# Tuning an antibody Fv against a Paracoccus head-tail adaptor protein

The target is the head-tail adaptor protein from Paracoccus, or possibly one domain of it.

Target sequence: MKLSDNSTKATFSKRQIIEDDMGGTQADWVPQFEAWADVKFLRGGEVVMQARLTSKNPVVLTIRNSERARQINSEWQVELRSRSGVTKVYAVREDPRPVGGDALLEMLVEG

Starting antibody, heavy chain (HC) and light chain (LC), each numbered sequentially: VH: EVQLVESGGGLVQPGGSLRLSCAASGFTLRDYYMHWVRQAPGKGLEWVASILAENDVDSYADSVKGRFTISADTSKNTAYLQMNSLRAEDTAVYYCARPMQDYYSILGLQGPFDYWGQGTLVTVSS VL: DIQMTQSPSSLSASVGDRVTITCRASQSIKSFLAWYQQKPGKAPKLLIYSASKLYSGVPSRFSGSRSGTDFTLTISSLQPEDFATYYCQQYYKINSYTFGQGTKVEIK

Predicted starting complex, target first:
Amino acid sequence: MKLSDNSTKATFSKRQIIEDDMGGTQADWVPQFEAWADVKFLRGGEVVMQARLTSKNPVVLTIRNSERARQINSEWQVELRSRSGVTKVYAVREDPRPVGGDALLEMLVEG
Amino acid sequence: EVQLVESGGGLVQPGGSLRLSCAASGFTLRDYYMHWVRQAPGKGLEWVASILAENDVDSYADSVKGRFTISADTSKNTAYLQMNSLRAEDTAVYYCARPMQDYYSILGLQGPFDYWGQGTLVTVSS
Amino acid sequence: DIQMTQSPSSLSASVGDRVTITCRASQSIKSFLAWYQQKPGKAPKLLIYSASKLYSGVPSRFSGSRSGTDFTLTISSLQPEDFATYYCQQYYKINSYTFGQGTKVEIK
Repeated sequence: MKLSDNSTKATFSKRQIIEDDMGGTQADWVPQFEAWADVKFLRGGEVVMQARLTSKNPVVLTIRNSERARQINSEWQVELRSRSGVTKVYAVREDPRPVGGDALLEMLVEG
Repeated sequence: EVQLVESGGGLVQPGGSLRLSCAASGFTLRDYYMHWVRQAPGKGLEWVASILAENDVDSYADSVKGRFTISADTSKNTAYLQMNSLRAEDTAVYYCARPMQDYYSILGLQGPFDYWGQGTLVTVSS
Repeated sequence: DIQMTQSPSSLSASVGDRVTITCRASQSIKSFLAWYQQKPGKAPKLLIYSASKLYSGVPSRFSGSRSGTDFTLTISSLQPEDFATYYCQQYYKINSYTFGQGTKVEIK
């Protein structure tokens, strides 16, 4: 059951070292699990004019509390797929914290 | 010993519906992604759908979106595939499969399938 | 989507032959490639995962290798029980999980 009728599908990934075909290694984002997420966009801090080439938008995600969800930390990424099919990748900024009693986890992410 | 047993296949007319079941034993279905993979007679394998029962996140191949619904009942340790608006091209043996747990993915989201059921035949014909 | 092109589509071989089957991905899938064996009326069985790692219980005559986006399954000395259809599968892109079209290995 989704958190709401219009929840966003989130794919959580962590960075792992994997072997390449030449006997070396490289880092890659390896998806761990998917979850339905409620998304709340926050206004960022004021952006000075020199930063107009890049900007980050703070976003609060809410997902069901689970053993796997509690493994998320600030080294992880999350990809969000909107209802229109547009995807965007965000860095997890804060470890998840319980909300709504212990039913849900909330975390800050930045894109 | 991990076992997957499919049931619910049969003959159905175009536009009809069937519900397939995948009874799991030897593991807790809630802790794994469960997949459906089909094989048309004389053809190759095609992934159809997946679900993680813990949070009901489901995914579908484009060929079945809007017509098929995957679900799970953790109290019965069973996954389901509800197939609606069936077409002749849906004729296939339907397998349920469990992904391998790999060093890179503890839930097997990305891993290949190491356990398969015996399959159940769905025939869509007038 | 990632296309998996498998060749040949069929081959005839004798017991004891060395058999090579290839699979090419349309884009990089790293080493997230599996090989399966399927006999008529049976479910597929996993042989190789991570391009080259032998699944538990699979005979050592099976091996896999990768060069870029080209993947190879080799059976070093074909046995009577190896006459089957073989499939590659990419599992790099989640919710896609595309398979090659299969290679049927028949007795000569």

Every structure and every binding outcome described here is computed; none has been measured in a laboratory.

## 1. LC N95Y

The first variant carries the replacement N95Y in CDR-L3. It is far less likely to bind than the starting design, by the model, so the start remains the current lead. N95 hydrogen-bonds to target E34, on a strand. Y95 keeps that bond, adds one to target T11 and lies against E34, while LC K30 gains a salt bridge with target D28. The contacts therefore don't explain the drop; the larger tyrosine may simply fit poorly here.

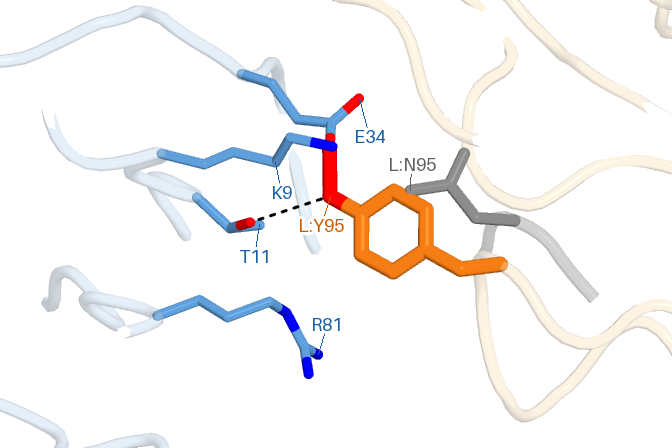
Close-up of LC N95Y with target residues K9, T11, E34 and R81; the old side chain is gray, the new one orange and the target's residues blue. Dashes in these pictures mark polar contacts in a single prediction; the description keeps to bonds found in a majority of the models.

## 2. HC Y33E

In CDR-H1, the replacement is Y33E. Predicted affinity falls sharply, and the current lead stands. The Y33 side chain hydrogen-bonds to target E34 twice over, once to its backbone and once to its side chain. With glutamate, the model offers no placement it is sure of, so new contacts can't be read. A likely reason is charge: an acidic side chain would face the acidic E34.

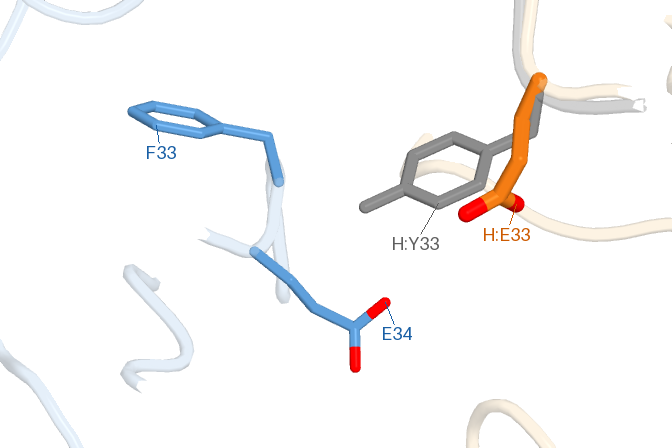
Close-up of HC Y33E, laid onto the earlier design's pose, with target residues F33 and E34.

## 3. HC Q110L

This variant makes the replacement Q110L in CDR-H3. Predicted binding is essentially unchanged, and the current lead is kept. Q110 rests on target P31, and L110 does the same. LC K30 again picks up a salt bridge with target D28, without visible benefit. Leucine is nonpolar and similar in size to glutamine, which may be why it substitutes evenly against a proline.

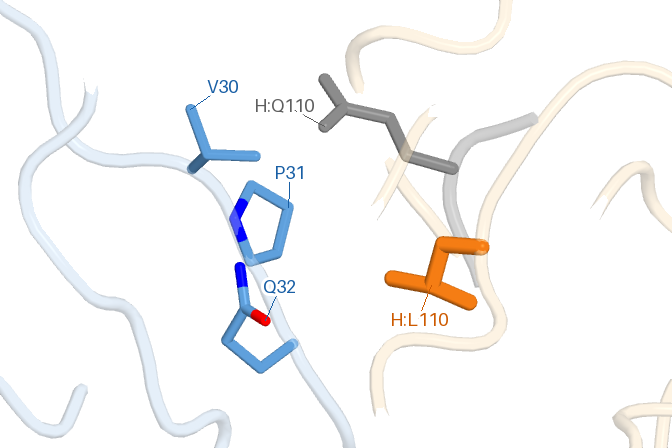
Close-up of HC Q110L with target residues V30, P31 and Q32.

## 4. HC S105N

Next comes S105N, also in CDR-H3. It performs on a par with the current lead in silico and doesn't displace it. S105 only grazes target P31 and Q32; N105 makes similarly light contact with Q16, V30, P31 and Q32. Nearby, the backbone of HC Y104 gains a hydrogen bond to target Q16, and HC L109 reaches target R68. Such a lightly engaged side chain probably contributes little either way.

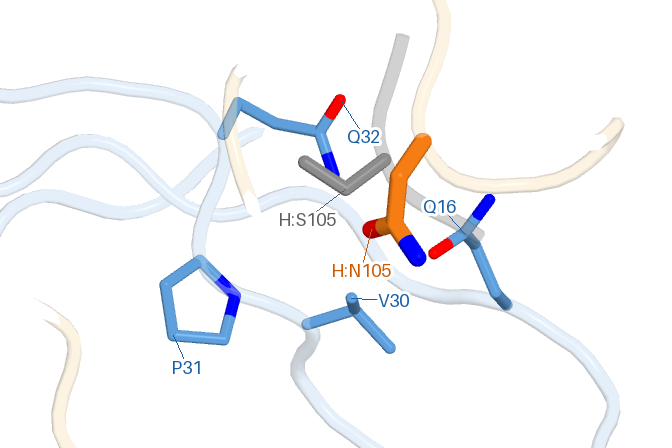
Close-up of HC S105N with target residues Q16, V30, P31 and Q32.

## 5. HC Y33W

Back in CDR-H1, the replacement is Y33W. The variant strongly underperforms the current lead in silico and is set aside. Y33's two hydrogen bonds to target E34 disappear, W33 has no lasting contact with the target, and the modelled pose itself changes. Tryptophan is aromatic too, but bulkier and without tyrosine's hydroxyl, so aromatic character alone does not seem to be enough here.

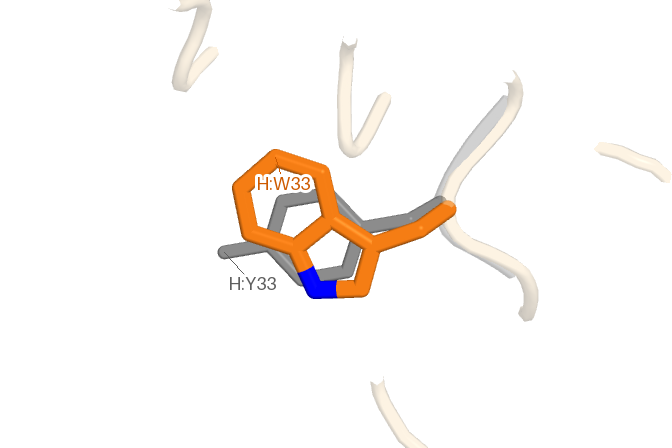
Close-up of HC Y33W, with the old binder laid onto the new pose; no target residue is close enough to be drawn.

## 6. HC Y33I

Here the same tyrosine is exchanged for isoleucine, Y33I. The variant is less likely to bind, by the model, and the current lead holds. I33 makes no stable contact with the target, and both hydrogen bonds to E34 are gone. HC L109 now touches target R68 and LC K30 pairs with target D28, yet neither gain appears to compensate. Isoleucine's side chain cannot hydrogen-bond, which plausibly accounts for the loss.

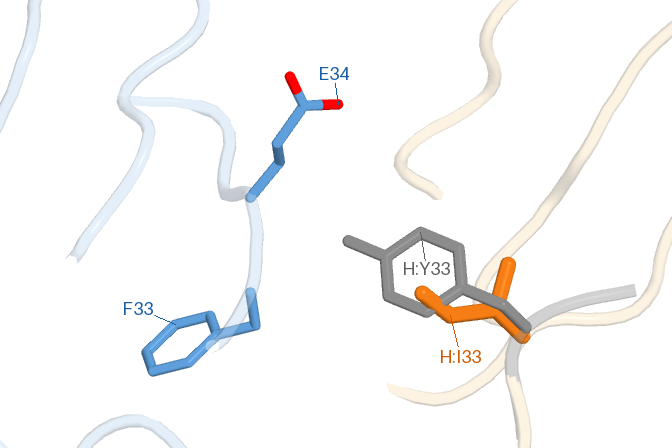
Close-up of HC Y33I with target residues F33 and E34.

## 7. HC I106G

This variant has the replacement I106G in CDR-H3. Predicted binding is improved, and it becomes the current lead. I106 merely brushes target Q32 and Q71; G106 brushes Q16 and V30. The clearer changes lie elsewhere: HC L109 forms a backbone-to-backbone hydrogen bond with target P31, and HC N55 settles against A35. In exchange, HC E54 loses its hydrogen bond to S66, and both E54 and HC L107 lose packing on R68. Removing a bulky, little-used side chain may let the loop settle better.

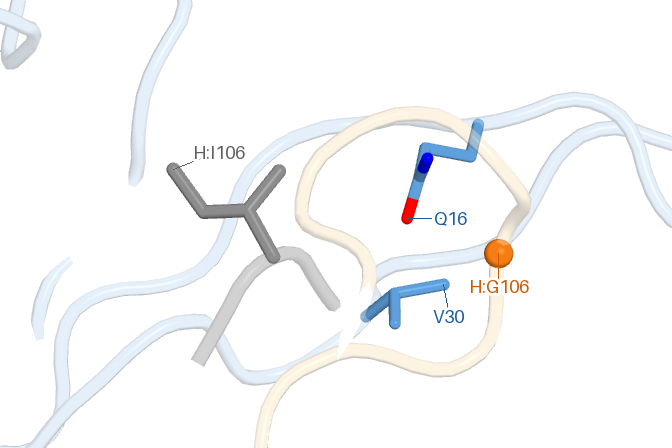
Close-up of HC I106G, with the old binder laid onto the new pose, and target residues Q16 and V30.

## 8. HC N55F

On the G106 background, the replacement is N55F in CDR-H2. Predicted affinity falls steeply, and the current lead is retained. The N55 side chain hydrogen-bonds to the backbone of target E34 and sits against A35. F55 gives up that bond but spreads over F33, A35, R64, R68 and A69. HC E54 regains its contacts with S66 and R68, while HC L109 loses its backbone bond to P31. More contact does not mean better predicted binding here; the lost polar interaction may matter more.

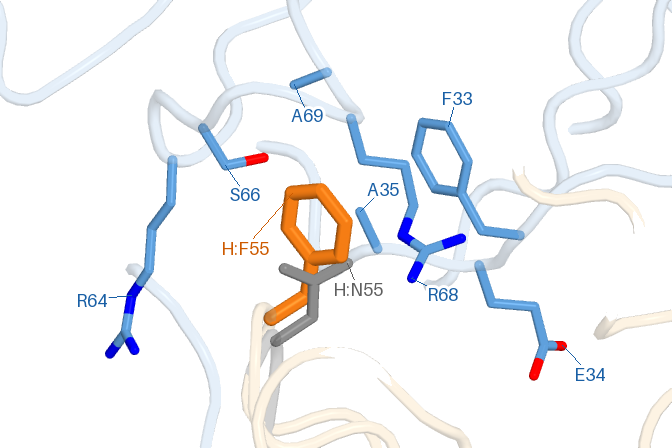
Close-up of HC N55F with target residues F33, E34, A35, R64, S66, R68 and A69.

## 9. HC S105Y

The replacement S105Y returns to CDR-H3. Predicted binding is unchanged, so the current lead carries on. S105 just touches target Q16, and Y105 just touches K14. Around it, HC E54 gains hydrogen bonds to S66 and the backbone of R68, while HC N55, L109 and Q110 lose contacts with A35, P31 and P31 respectively. Even a large aromatic side chain finds little to hold at this position, which probably explains the flat result.

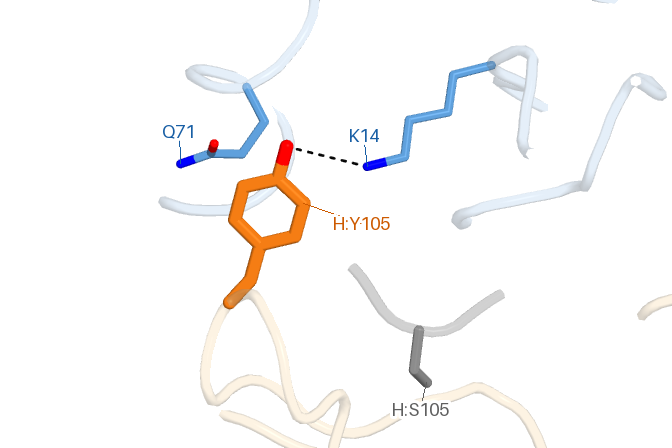
Close-up of HC S105Y, with the old binder laid onto the new pose, and target residues K14 and Q71.

## 10. HC Y103E

Another CDR-H3 variant carries Y103E. It is about as likely to bind as the current lead, by the model, and is not carried forward. Y103 bonds to target K14 through its backbone, while its side chain hydrogen-bonds to R68 and lies against it. E103 holds none of these. HC E54 and L107 move onto R68 instead, which may offset the loss, although HC L109 gives up its backbone bond to P31 and its contact with Q32.

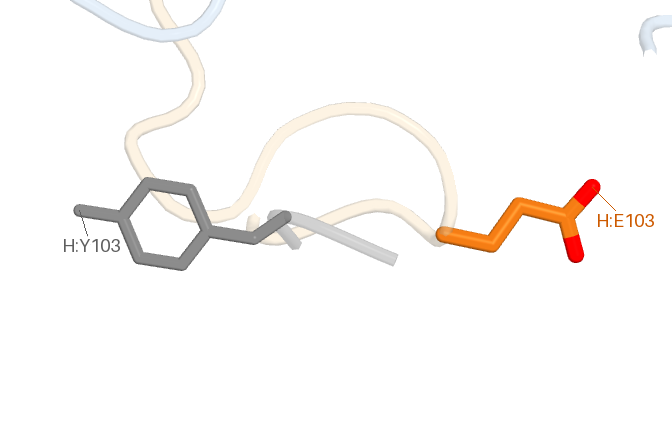
Close-up of HC Y103E, with the old binder laid onto the new pose; no target residue is close enough to be drawn.

## 11. LC N95H

In CDR-L3, N95 is now replaced by histidine, N95H. The variant matches the current lead in silico, which stays in place. N95 hydrogen-bonds to target E34, and H95 does too, with no other notable change. Histidine is polar and smaller than tyrosine, so it may preserve this interaction without crowding the site.

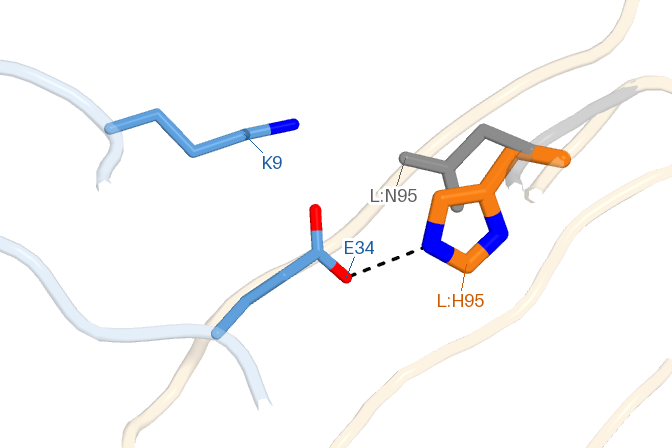
Close-up of LC N95H with target residues K9 and E34.

## 12. HC Y33V

The CDR-H1 tyrosine is replaced once more, by valine: Y33V. Predicted binding is reduced, and the current lead stays. V33 has no durable target contact, so both hydrogen bonds to E34 vanish. HC E54 gains contacts with E67 and R68, and HC D56 gains a salt bridge with R64, but HC L109 loses its backbone bond to P31 and LC K30 leaves I18. Valine is small and nonpolar, and probably cannot replace tyrosine's polar reach.

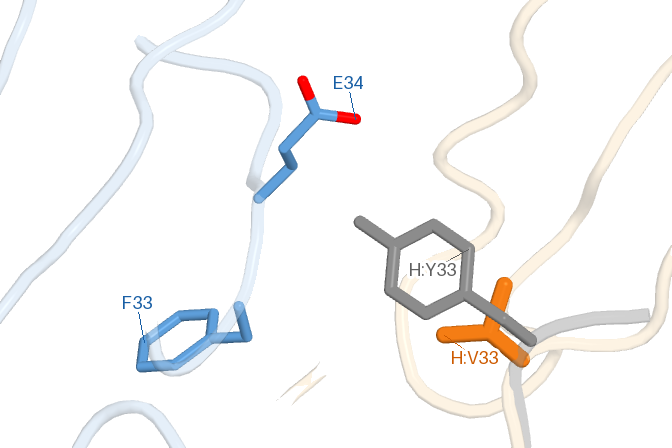
Close-up of HC Y33V with target residues F33 and E34.

## 13. HC Q110L

Q110L is tried again, this time alongside G106. Now the variant underperforms the current lead in silico, which is kept. As before, both Q110 and L110 rest on target P31, so the direct contact doesn't explain the fall. The surroundings differ: HC L109 loses its backbone bond to P31, LC K30 leaves I18, and the LC S31 side chain loses its hydrogen bond to the backbone of E19. These losses may outweigh new HC E54 and D56 contacts with S66 and R64.

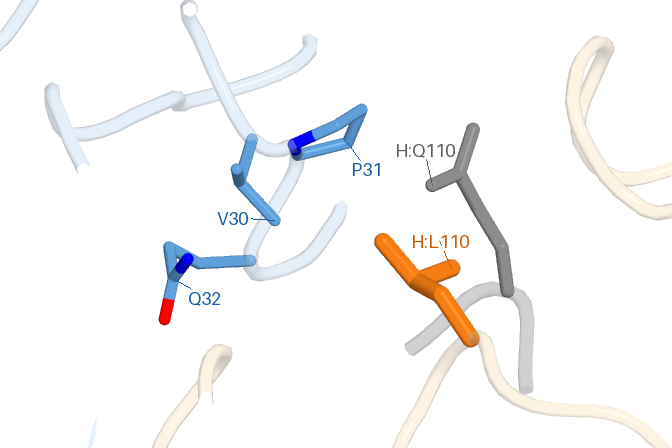
Close-up of HC Q110L with target residues V30, P31 and Q32.

## 14. HC L52T

In CDR-H2, the replacement is L52T. Predicted affinity falls, leaving the current lead unchanged. L52 lightly touches target F33, E34 and R68, whereas T52 reaches only E34. The backbone of HC N55 gains a hydrogen bond with the backbone of target M1, apparently without rescuing the variant. Threonine is smaller and more polar than leucine, so some nonpolar contact is probably lost.

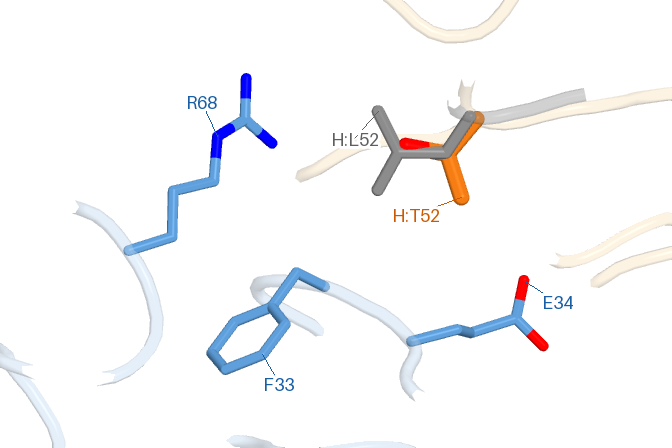
Close-up of HC L52T with target residues F33, E34 and R68.

## 15. HC N55L

A second replacement at the CDR-H2 asparagine is N55L. The variant is less likely to bind, by the model, and the current lead survives. N55's hydrogen bond to the E34 backbone and its contact with A35 both go; L55 lies against target K40 in a changed pose. Leucine cannot make a side-chain hydrogen bond, which may be why the original arrangement is not kept.

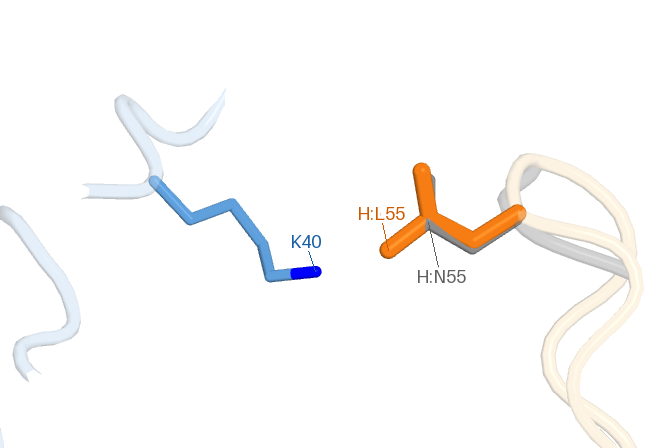
Close-up of HC N55L, with the old binder laid onto the new pose, and target residue K40.

## 16. HC P99L

This variant has P99L, near the start of CDR-H3. It outperforms the current lead in silico and takes its place, carrying G106 along. Neither P99 nor L99 has a stable target contact, so any benefit must be indirect. HC E54 gains hydrogen bonds to the backbones of E67 and R68 and packs against R68, while contacts from HC N55 to A35, LC S31 to E19 and LC R66 to D21 are lost. Losing proline's rigidity may help the loop adjust.

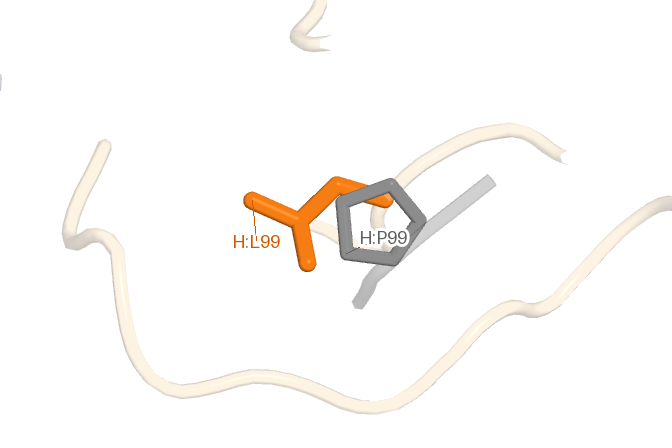
Close-up of HC P99L; no target residue is close enough to be drawn.

## 17. HC D58Y

With L99 and G106 both in place, the replacement is D58Y in CDR-H2. Predicted binding is reduced, and the current lead remains. The backbone of residue 58 hydrogen-bonds to target K9 before and after, and Y58 adds contact with W36. HC N55 also regains A35, but HC D56 loses its salt bridge with R64. Losing that pairing of opposite charges may outweigh the added aromatic contact.

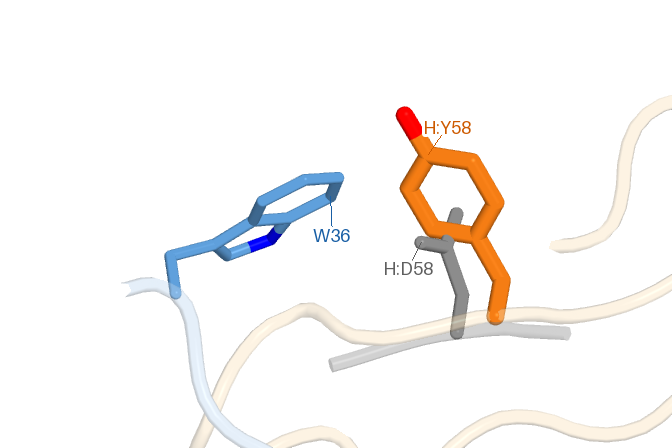
Close-up of HC D58Y with target residue W36.

## The best design

The overall best combines HC I106G and P99L, a large predicted improvement over the start.

Final antibody: VH: EVQLVESGGGLVQPGGSLRLSCAASGFTLRDYYMHWVRQAPGKGLEWVASILAENDVDSYADSVKGRFTISADTSKNTAYLQMNSLRAEDTAVYYCARLMQDYYSGLGLQGPFDYWGQGTLVTVSS VL: DIQMTQSPSSLSASVGDRVTITCRASQSIKSFLAWYQQKPGKAPKLLIYSASKLYSGVPSRFSGSRSGTDFTLTISSLQPEDFATYYCQQYYKINSYTFGQGTKVEIK

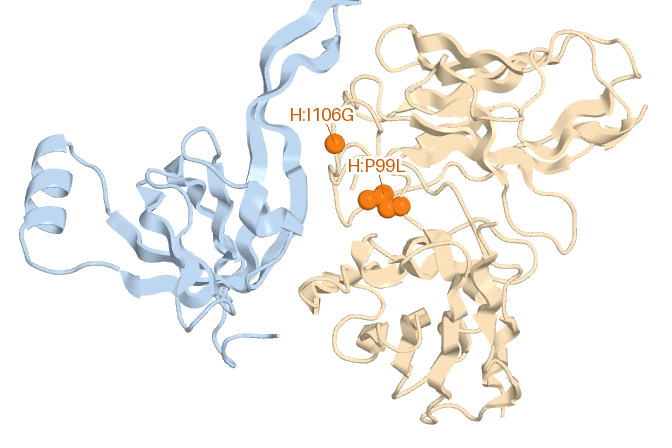
The whole final complex, with the target pale blue, the binder pale orange and the side chains that differ from the start shown as orange spheres.

## What this target wants from a binder

The predictions favor a polar anchor on target E34. HC Y33 is the clearest case: glutamate, tryptophan, isoleucine and valine all lose its hydrogen bonds and all score worse. HC N55 should stay a compact polar residue, since phenylalanine and leucine both fail there, however much surface they cover. At LC N95, asparagine or histidine is favored and tyrosine is not, even though it keeps the E34 bond.

Around this anchor, HC L52 appears to need its nonpolar bulk, and HC D58 is better left as aspartate than made tyrosine. Acidic HC E54 and D56 suit the basic R68 and R64, although neither was itself varied.

In CDR-H3, the predictions favor glycine at 106 and leucine at 99, probably through the loop's shape more than direct contact. Positions 105 and 103 tolerate the changes tried. HC Q110 is the safer choice over leucine, which is neutral in the starting design but unfavorable once G106 is present. What to avoid is bulk or nonpolar surface that costs a hydrogen bond to E34, and the assumption that a replacement keeps its effect when its neighbors change.